The target was a GNAT family N-acetyltransferase from Oceanobacillus.

Target sequence: MKVMPVKHATYEQLDDFLTRNDRIDKPLLFDKGFVVEIGGRIEASFILDELDSGGYWLKQLYITQSHAAKLPVLLETILQIARKQEAKIVYVHSHQPVVDILLESLDFQQEKNKQNIPEKSVTSGCWWSYHVS

Starting antibody Fv, with VH and VL each numbered sequentially: VH: EVKLVESEGGLVQPGSSMKFSCTASGFTFSYHKMAWVRQVPGKGLEWVANIRRNGDKTDYLDSLKSRFIISRDNAKNILYLQMSSLKSEDTATYYCARDGMARGMTYWGQGTTLTVSS VL: DIVMTQSQKFMSTSVGDRVSVTCKASQNVFNLFAWYQQKPGQSPKALIYSVDERESGVPDRFTGSGSGTDFTLTINNVQSEDLAYFCQQFINGKTTFGGGTKLEIK

Predicted complex (target, then binder):
Amino acid sequence: MKVMPVKHATYEQLDDFLTRNDRIDKPLLFDKGFVVEIGGRIEASFILDELDSGGYWLKQLYITQSHAAKLPVLLETILQIARKQEAKIVYVHSHQPVVDILLESLDFQQEKNKQNIPEKSVTSGCWWSYHVS
Amino acid sequence: EVKLVESEGGLVQPGSSMKFSCTASGFTFSYHKMAWVRQVPGKGLEWVANIRRNGDKTDYLDSLKSRFIISRDNAKNILYLQMSSLKSEDTATYYCARDGMARGMTYWGQGTTLTVSS
Amino acid sequence: DIVMTQSQKFMSTSVGDRVSVTCKASQNVFNLFAWYQQKPGQSPKALIYSVDERESGVPDRFTGSGSGTDFTLTINNVQSEDLAYFCQQFINGKTTFGGGTKLEIK
Repeated sequence: MKVMPVKHATYEQLDDFLTRNDRIDKPLLFDKGFVVEIGGRIEASFILDELDSGGYWLKQLYITQSHAAKLPVLLETILQIARKQEAKIVYVHSHQPVVDILLESLDFQQEKNKQNIPEKSVTSGCWWSYHVS
Repeated sequence: EVKLVESEGGLVQPGSSMKFSCTASGFTFSYHKMAWVRQVPGKGLEWVANIRRNGDKTDYLDSLKSRFIISRDNAKNILYLQMSSLKSEDTATYYCARDGMARGMTYWGQGTTLTVSS
Repeated sequence: DIVMTQSQKFMSTSVGDRVSVTCKASQNVFNLFAWYQQKPGQSPKALIYSVDERESGVPDRFTGSGSGTDFTLTINNVQSEDLAYFCQQFINGKTTFGGGTKLEIK
């Protein structure tokens, strides 16, 4: 599993991935995104969006169905990247119960106080946080 | 190089107390959940306890939680296991381990032996 | 608690053989699963994490497979130092190990 900024991936790799996954929001991915190479092919992407307070919002985390089993390791790797970027905290928003189970198992805390979340206009689903430092 | 070094083991009588320490180096100790695992000679591995990075949550093997206390000192990079009311079945080698998120226990100490014998 | 079952406690084998060590979880562990090797007189060594990912420095003769509740460690070209293997689950902050499988080298 190799994680790299989108700018370090070849056009051929990106075109292959985006053609297979046409729902991905391209402008934000190309600005702040990362891609994940598994077995010589890009199979995942995510955005690590910096917040003013020194935290990050993990957005648009996607992994192909054939590699969904690697999601726990990918999340751990994302937290390591955030730590190297000197993040204090990483936020994740989840709409799916399976993702909630995984985040809890990886020691994320559910944010129950709406004043502590990075985007208050998002009213559905669950917010989770991990204190990286 | 990641390094975990358990304190010296011992021979104690049933009903006694014992405290192990584990000194960590080669990584940022406060970033990692830590665990104790024990092994009776010739037998399998048994998880004893783990403790979150800041010490705010601990989990124990149910049969041990009334007698064993895991703790940590992040300023000194030391993990502890306080054991009380020791029984002969507590005789084992005790390992300090770095308890990973998605990777399990990637780094282990060399172990320290507790013998509980009358 | 999640029970991890390694149904074979001992397996007879010879140097150069291919063996498969199995482990069954009592419920889905969402690939929060690892394999360990232990040699006599040594602490456990991490081999495989996330079911099929080899740790750094682990030879490719070790391969992990499976999903959900059923997991296999395949060892090709068994060597005289390949002695005991343990599986582990670590979902929800609590962890349990399988009882272990010891290779008896002929």

All structures and outcomes below were computed rather than measured, with each effect derived by comparing predicted complexes.

## Design 1: VH Arg52 and VL Asn31

Following substitution of VH Arg52 to Leu in CDR-H2 and VL Asn31 to His in CDR-L1, predicted binding was reduced. Neither this variant nor the starting Fv could be placed reliably on the target, so no contact explained the decline. The starting Fv remained the parent, the best design so far and the basis for the next.

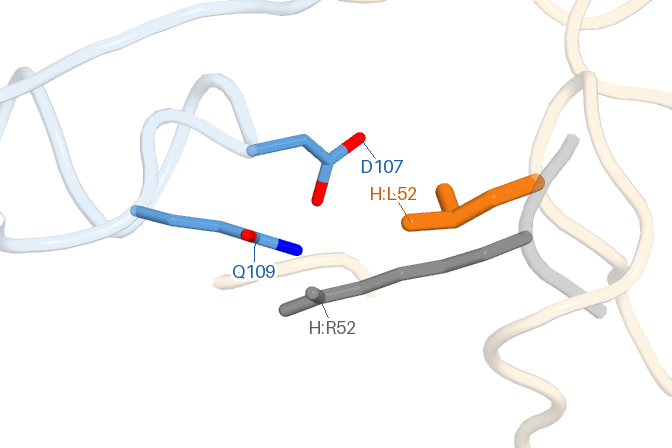
VH Arg52 to Leu is shown with target Asp107 and Gln109, with the old side chain in gray, the new one in orange and target residues in blue. Dashes in these pictures mark polar contacts in a single prediction; the text counts only contacts that most of the models share.

## Design 2: VL Gly93

The VL Gly93 to Arg variant was expected to bind less tightly than the parent. A long, charged side chain replaced a flexible glycine in CDR-L3, but both complexes were too uncertain to reveal a cause.

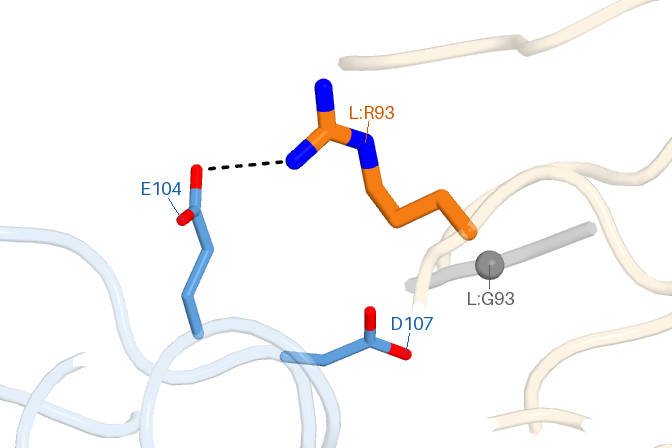
VL Gly93 to Arg is shown with target Glu104 and Asp107.

## Design 3: VL Ile91

In the computational screen, VL Ile91 to Arg was predicted to weaken binding. This CDR-L3 position may have preferred a hydrophobic side chain to a charged one, although no dependable binding mode was available to support that inference.

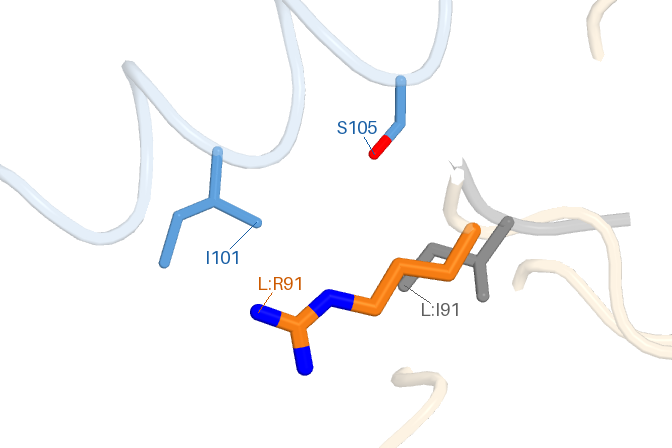
VL Ile91 to Arg is shown with target Ile101 and Ser105.

## Design 4: VH Met101

Introduced into CDR-H3, VH Met101 to Tyr was a setback for modelled binding. A flexible thioether gave way to a bulkier aromatic ring. The Fv still had no well-defined position, leaving the result unexplained.

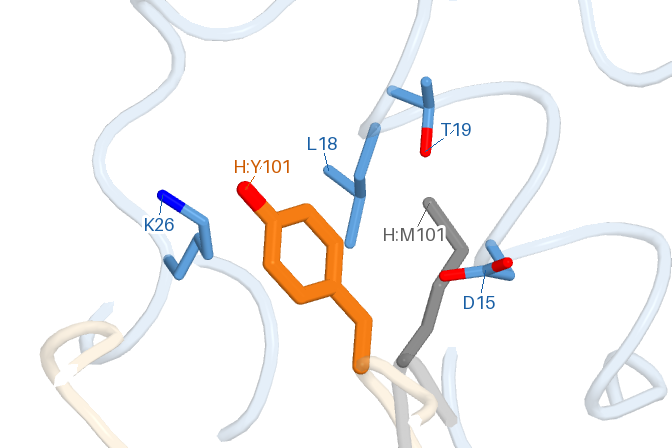
VH Met101 to Tyr is shown with target Asp15, Leu18, Thr19 and Lys26, with the parent laid onto the variant's pose.

## Design 5: VL Glu53

For VL Glu53 to Asp in CDR-L2, predicted binding was higher. Where the parent's orientation had been uncertain, the variant adopted a defined one, in which VL Asp53 formed a salt bridge with target Lys70. Aspartate keeps the charge of glutamate on a side chain one methylene shorter, so the benefit probably came from how the charge was positioned. This design became the parent.

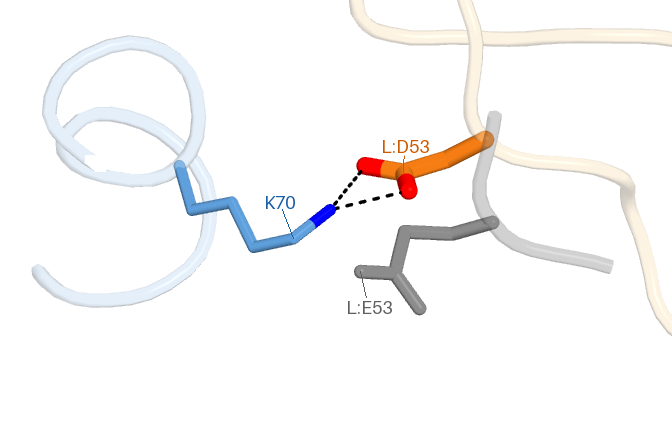
VL Glu53 to Asp is shown with target Lys70.

## Design 6: VH Ala102

Following VH Ala102 to Pro in CDR-H3, computed binding was greatly reduced. The alanine had rested against Pro72, Val73 and Glu76 on a target helix, whereas the variant had no reliable placement. Proline restricts the backbone and lacks an amide hydrogen, and either property could have spoiled this close fit.

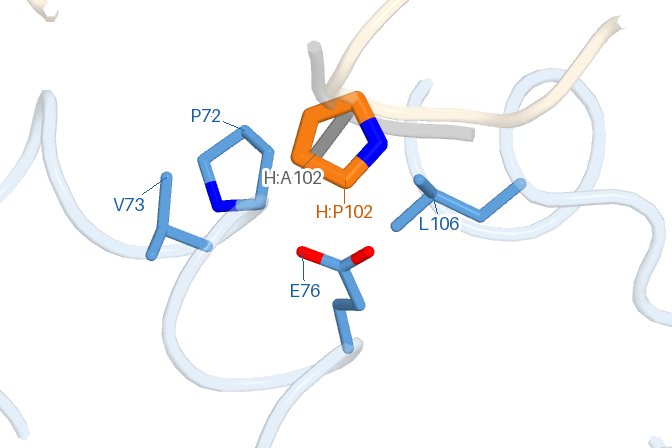
VH Ala102 to Pro is shown with target Pro72, Val73, Glu76 and Leu106.

## Design 7: VH Tyr31 and VL Tyr49

The variant combining VH Tyr31 to Asn in CDR-H1 with VL Tyr49 to Trp in the framework was expected to bind much less tightly than the parent. VH Tyr31 had lain against target Arg83, and VL Tyr49 against target Val73. With one ring removed and the other enlarged, the complex became ill defined, but the two effects could not be separated.

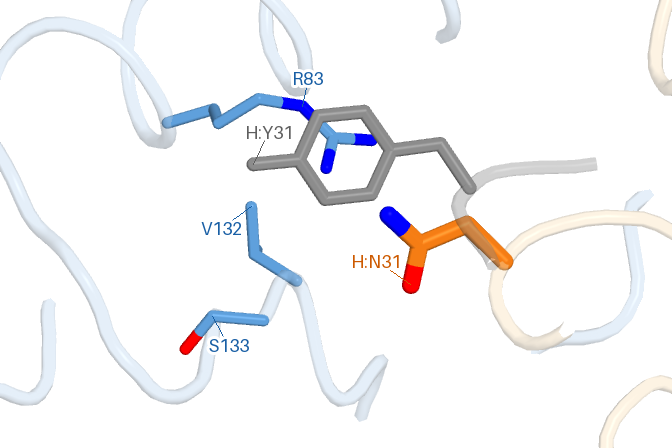
VH Tyr31 to Asn is shown with target Arg83, Val132 and Ser133.

## Design 8: VH Asp56 and Ala102

Together, VH Asp56 to Leu in CDR-H2 and VH Ala102 to Ile in CDR-H3 were predicted to weaken binding sharply. In the parent, the aspartate hydrogen-bonded to target Gln109 and the alanine sat against target Pro72, Val73 and Glu76. The variant gave no trustworthy arrangement. A leucine side chain cannot make that hydrogen bond, and branched isoleucine may have crowded the helix, so either could have been responsible.

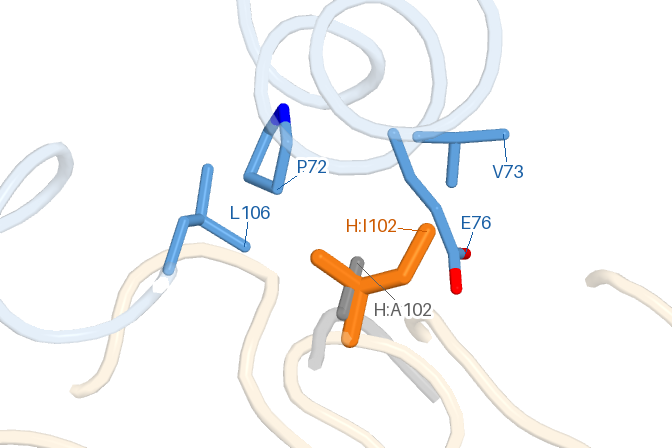
VH Ala102 to Ile is shown with target Pro72, Val73, Glu76 and Leu106.

## Design 9: VL Tyr49

Introduced alone, VL Tyr49 to Arg was a major setback for predicted binding. The framework tyrosine had covered target Val73, and without it the binding mode became uncertain. A charged group was presumably a poor substitute for an aromatic ring beside this nonpolar residue.

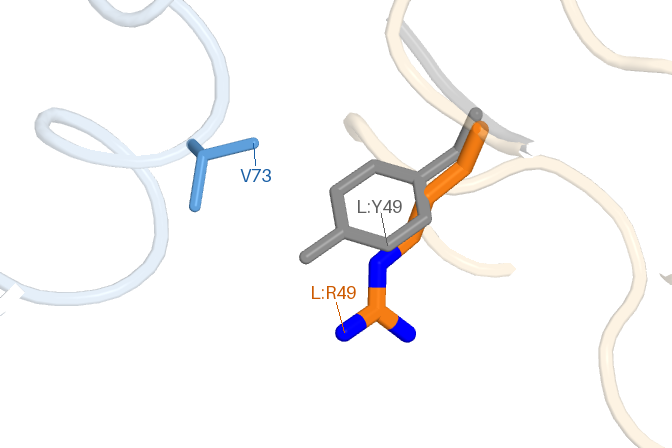
VL Tyr49 to Arg is shown with target Val73.

## Design 10: VH Met101

For VH Met101 to Arg in CDR-H3, computed binding was much higher. Methionine had contacted target Leu79, Leu106 and Tyr130. Arginine gave up Leu79, kept the others and formed salt bridges with target Glu76 and Asp107. It also hydrogen-bonded to target Tyr130 and the Leu106 backbone.

Nearby, the VH Ala102 backbone gained a hydrogen bond to target Glu76, as did VH Arg103 to target Thr77, while VH Arg53 lost its bond to target Tyr130. The site apparently suited a long aliphatic stem with a positive tip, a combination that neither methionine nor tyrosine offered. This design became the parent.

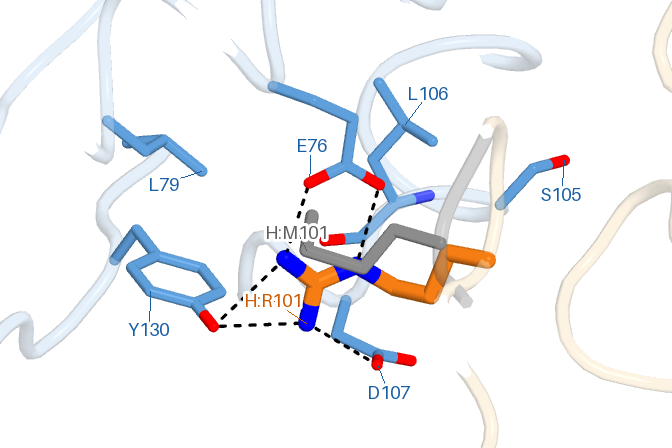
VH Met101 to Arg is shown with target Glu76, Leu79, Leu106, Asp107 and Tyr130.

## Design 11: VH Arg53 and VL Phe30

Following VH Arg53 to His in CDR-H2 and VL Phe30 to Leu in CDR-L1, predicted binding was enhanced. Histidine preserved the arginine's packing against target Tyr130 and its hydrogen bonds to the backbone of target His131 and Val132, and added a hydrogen bond to Tyr130. Leucine touched target Val98 and Ile101, as phenylalanine had, and VH Arg52 gained contact with target Gln109.

The new contacts suggested a better fit of CDR-H2, but neither substitution was tested alone. Both were carried into the new parent.

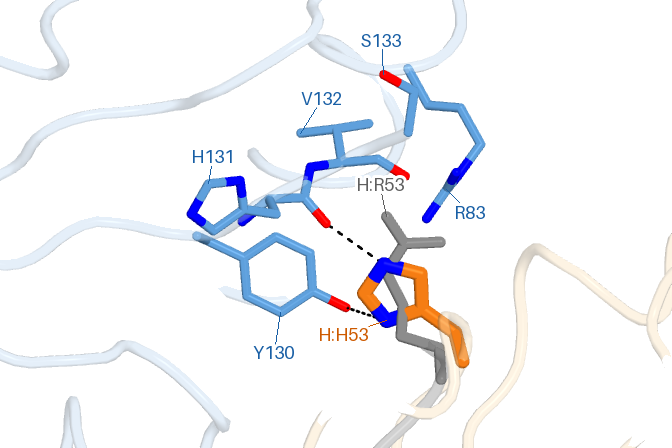
VH Arg53 to His is shown with target Arg83, Tyr130, His131, Val132 and Ser133.

## Design 12: VH Arg101 and VL Gly93

The variant carrying VH Arg101 to Leu and VL Gly93 to Arg was expected to bind far less tightly than the parent. Leucine still touched target Glu76, Leu106 and Asp107, but the salt bridges and the contact with target Tyr130 disappeared. Also lost were the hydrogen bonds from VH Ala102 and Arg103 to target Glu76 and Thr77, and the packing of VL Leu30 against target Ile101.

VL Gly93 had only grazed target Ser105, whereas its replacement formed a salt bridge with target Glu104. A new salt bridge was thus no guarantee of a better design. Because this VL substitution had also been unfavorable in Design 2, the decline could not be assigned to the leucine alone.

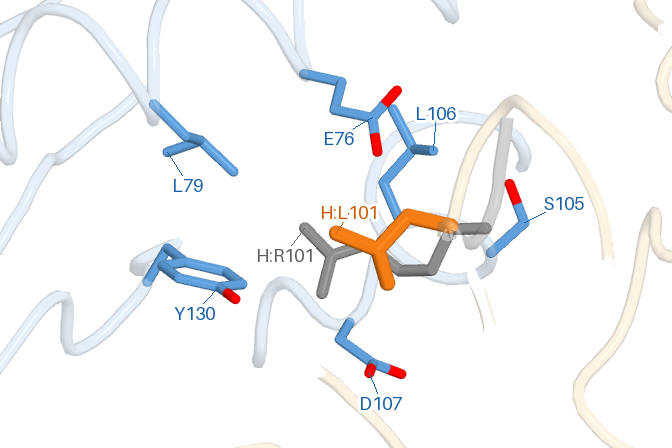
VH Arg101 to Leu is shown with target Glu76, Leu79, Leu106, Asp107 and Tyr130.

## Design 13: VH Arg101 and VL Phe90

In the screen, VH Arg101 to Ser with VL Phe90 to Tyr in CDR-L3 was predicted to weaken binding greatly. Serine hydrogen-bonded to target Asp107 and the Ser105 backbone and touched target Leu106, but it could not reproduce the arginine's salt bridges. VL Phe90 had brushed target Ser105 and Leu106, while tyrosine made no persistent contact.

VH Arg103 traded its hydrogen bond to target Thr77 for a salt bridge with target Glu76. The bond from VH Ala102 to that glutamate was lost, as was the salt bridge from VL Asp52 to target Lys70. Removal of VH Arg101 was a plausible cause, although this pairing did not isolate it.

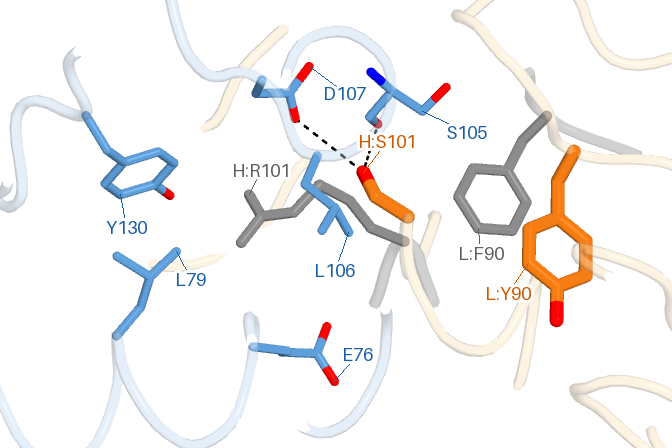
VH Arg101 to Ser and VL Phe90 to Tyr are shown with target Glu76, Ser105, Leu106, Asp107 and Tyr130.

## Design 14: VH Lys33 and Asn54

Introduced together, VH Lys33 to Gly in CDR-H1 and VH Asn54 to Val in CDR-H2 were a setback for modelled binding. The lysine had formed a salt bridge with target Asp107, whereas glycine made no lasting contact. VH position 54 only skimmed target His131 with either side chain.

VH Arg52 exchanged its own salt bridge with target Asp107 for hydrogen bonds to that residue's backbone and to target Gln109, and VH Arg101 gained a bond to the target Ser105 backbone. VH His53 and Asp56 lost their hydrogen bonds to target Tyr130 and Gln109, respectively. Poorer charge pairing around target Asp107 may have driven the decline, though the valine could have contributed. The parent was retained.

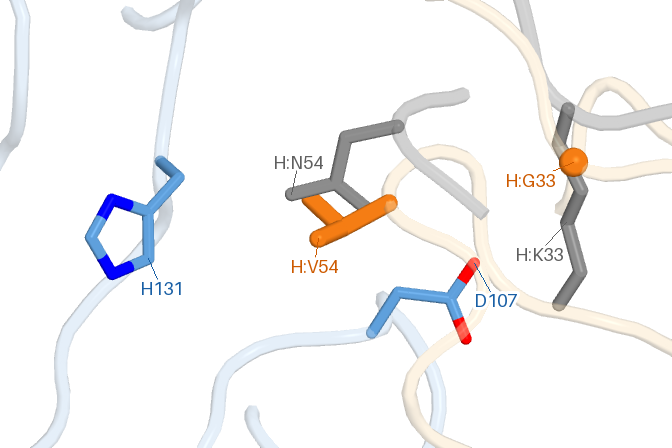
VH Lys33 to Gly and VH Asn54 to Val are shown with target Asp107 and His131.

## What the predictions favored

Design 11 was the best overall, with a confidently modelled interface and far better predicted binding than the starting Fv. It carried VH Arg53 to His, VH Met101 to Arg, VL Phe30 to Leu and VL Glu53 to Asp.

Final sequence: VH: EVKLVESEGGLVQPGSSMKFSCTASGFTFSYHKMAWVRQVPGKGLEWVANIRHNGDKTDYLDSLKSRFIISRDNAKNILYLQMSSLKSEDTATYYCARDGRARGMTYWGQGTTLTVSS VL: DIVMTQSQKFMSTSVGDRVSVTCKASQNVLNLFAWYQQKPGQSPKALIYSVDDRESGVPDRFTGSGSGTDFTLTINNVQSEDLAYFCQQFINGKTTFGGGTKLEIK

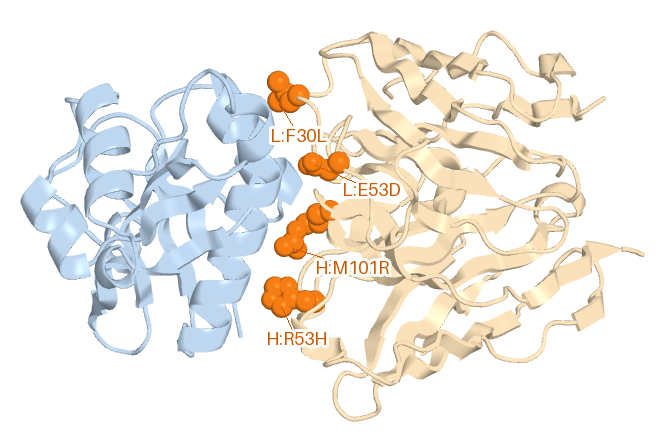
The final complex is shown with the target in pale blue, the Fv in pale orange and the side chains that differ from the start as orange spheres.

The predictions favored charges matched to each part of the target surface. At VH position 101, this meant an arginine able to reach target Glu76 and Asp107 while lying against Leu106 and Tyr130, with VH Lys33 and Arg52 also pairing with target Asp107. Opposite target Lys70, it meant aspartates at VL positions 52 and 53.

Around these charges, the favored interface kept a small alanine at VH position 102, and aromatic rings at VH Tyr31 and VL Tyr49 against target Arg83 and Val73. Aliphatic VL Leu30, Leu32 and Ile91 covered the target's nonpolar Pro72, Val98, Ile101 and Leu102, while polar VH His53 and Asp56 hydrogen-bonded to target Tyr130 and Gln109.

The predictions disfavored proline at VH position 102 and arginine at VL position 49. In the poorly placed starting Fv, they also disfavored tyrosine at VH position 101 and arginine at VL position 91 or 93. Paired substitutions argued more tentatively against enlarging VH Ala102, replacing VH Tyr31, or removing the charge from VH Lys33, Arg52, Asp56 or Arg101.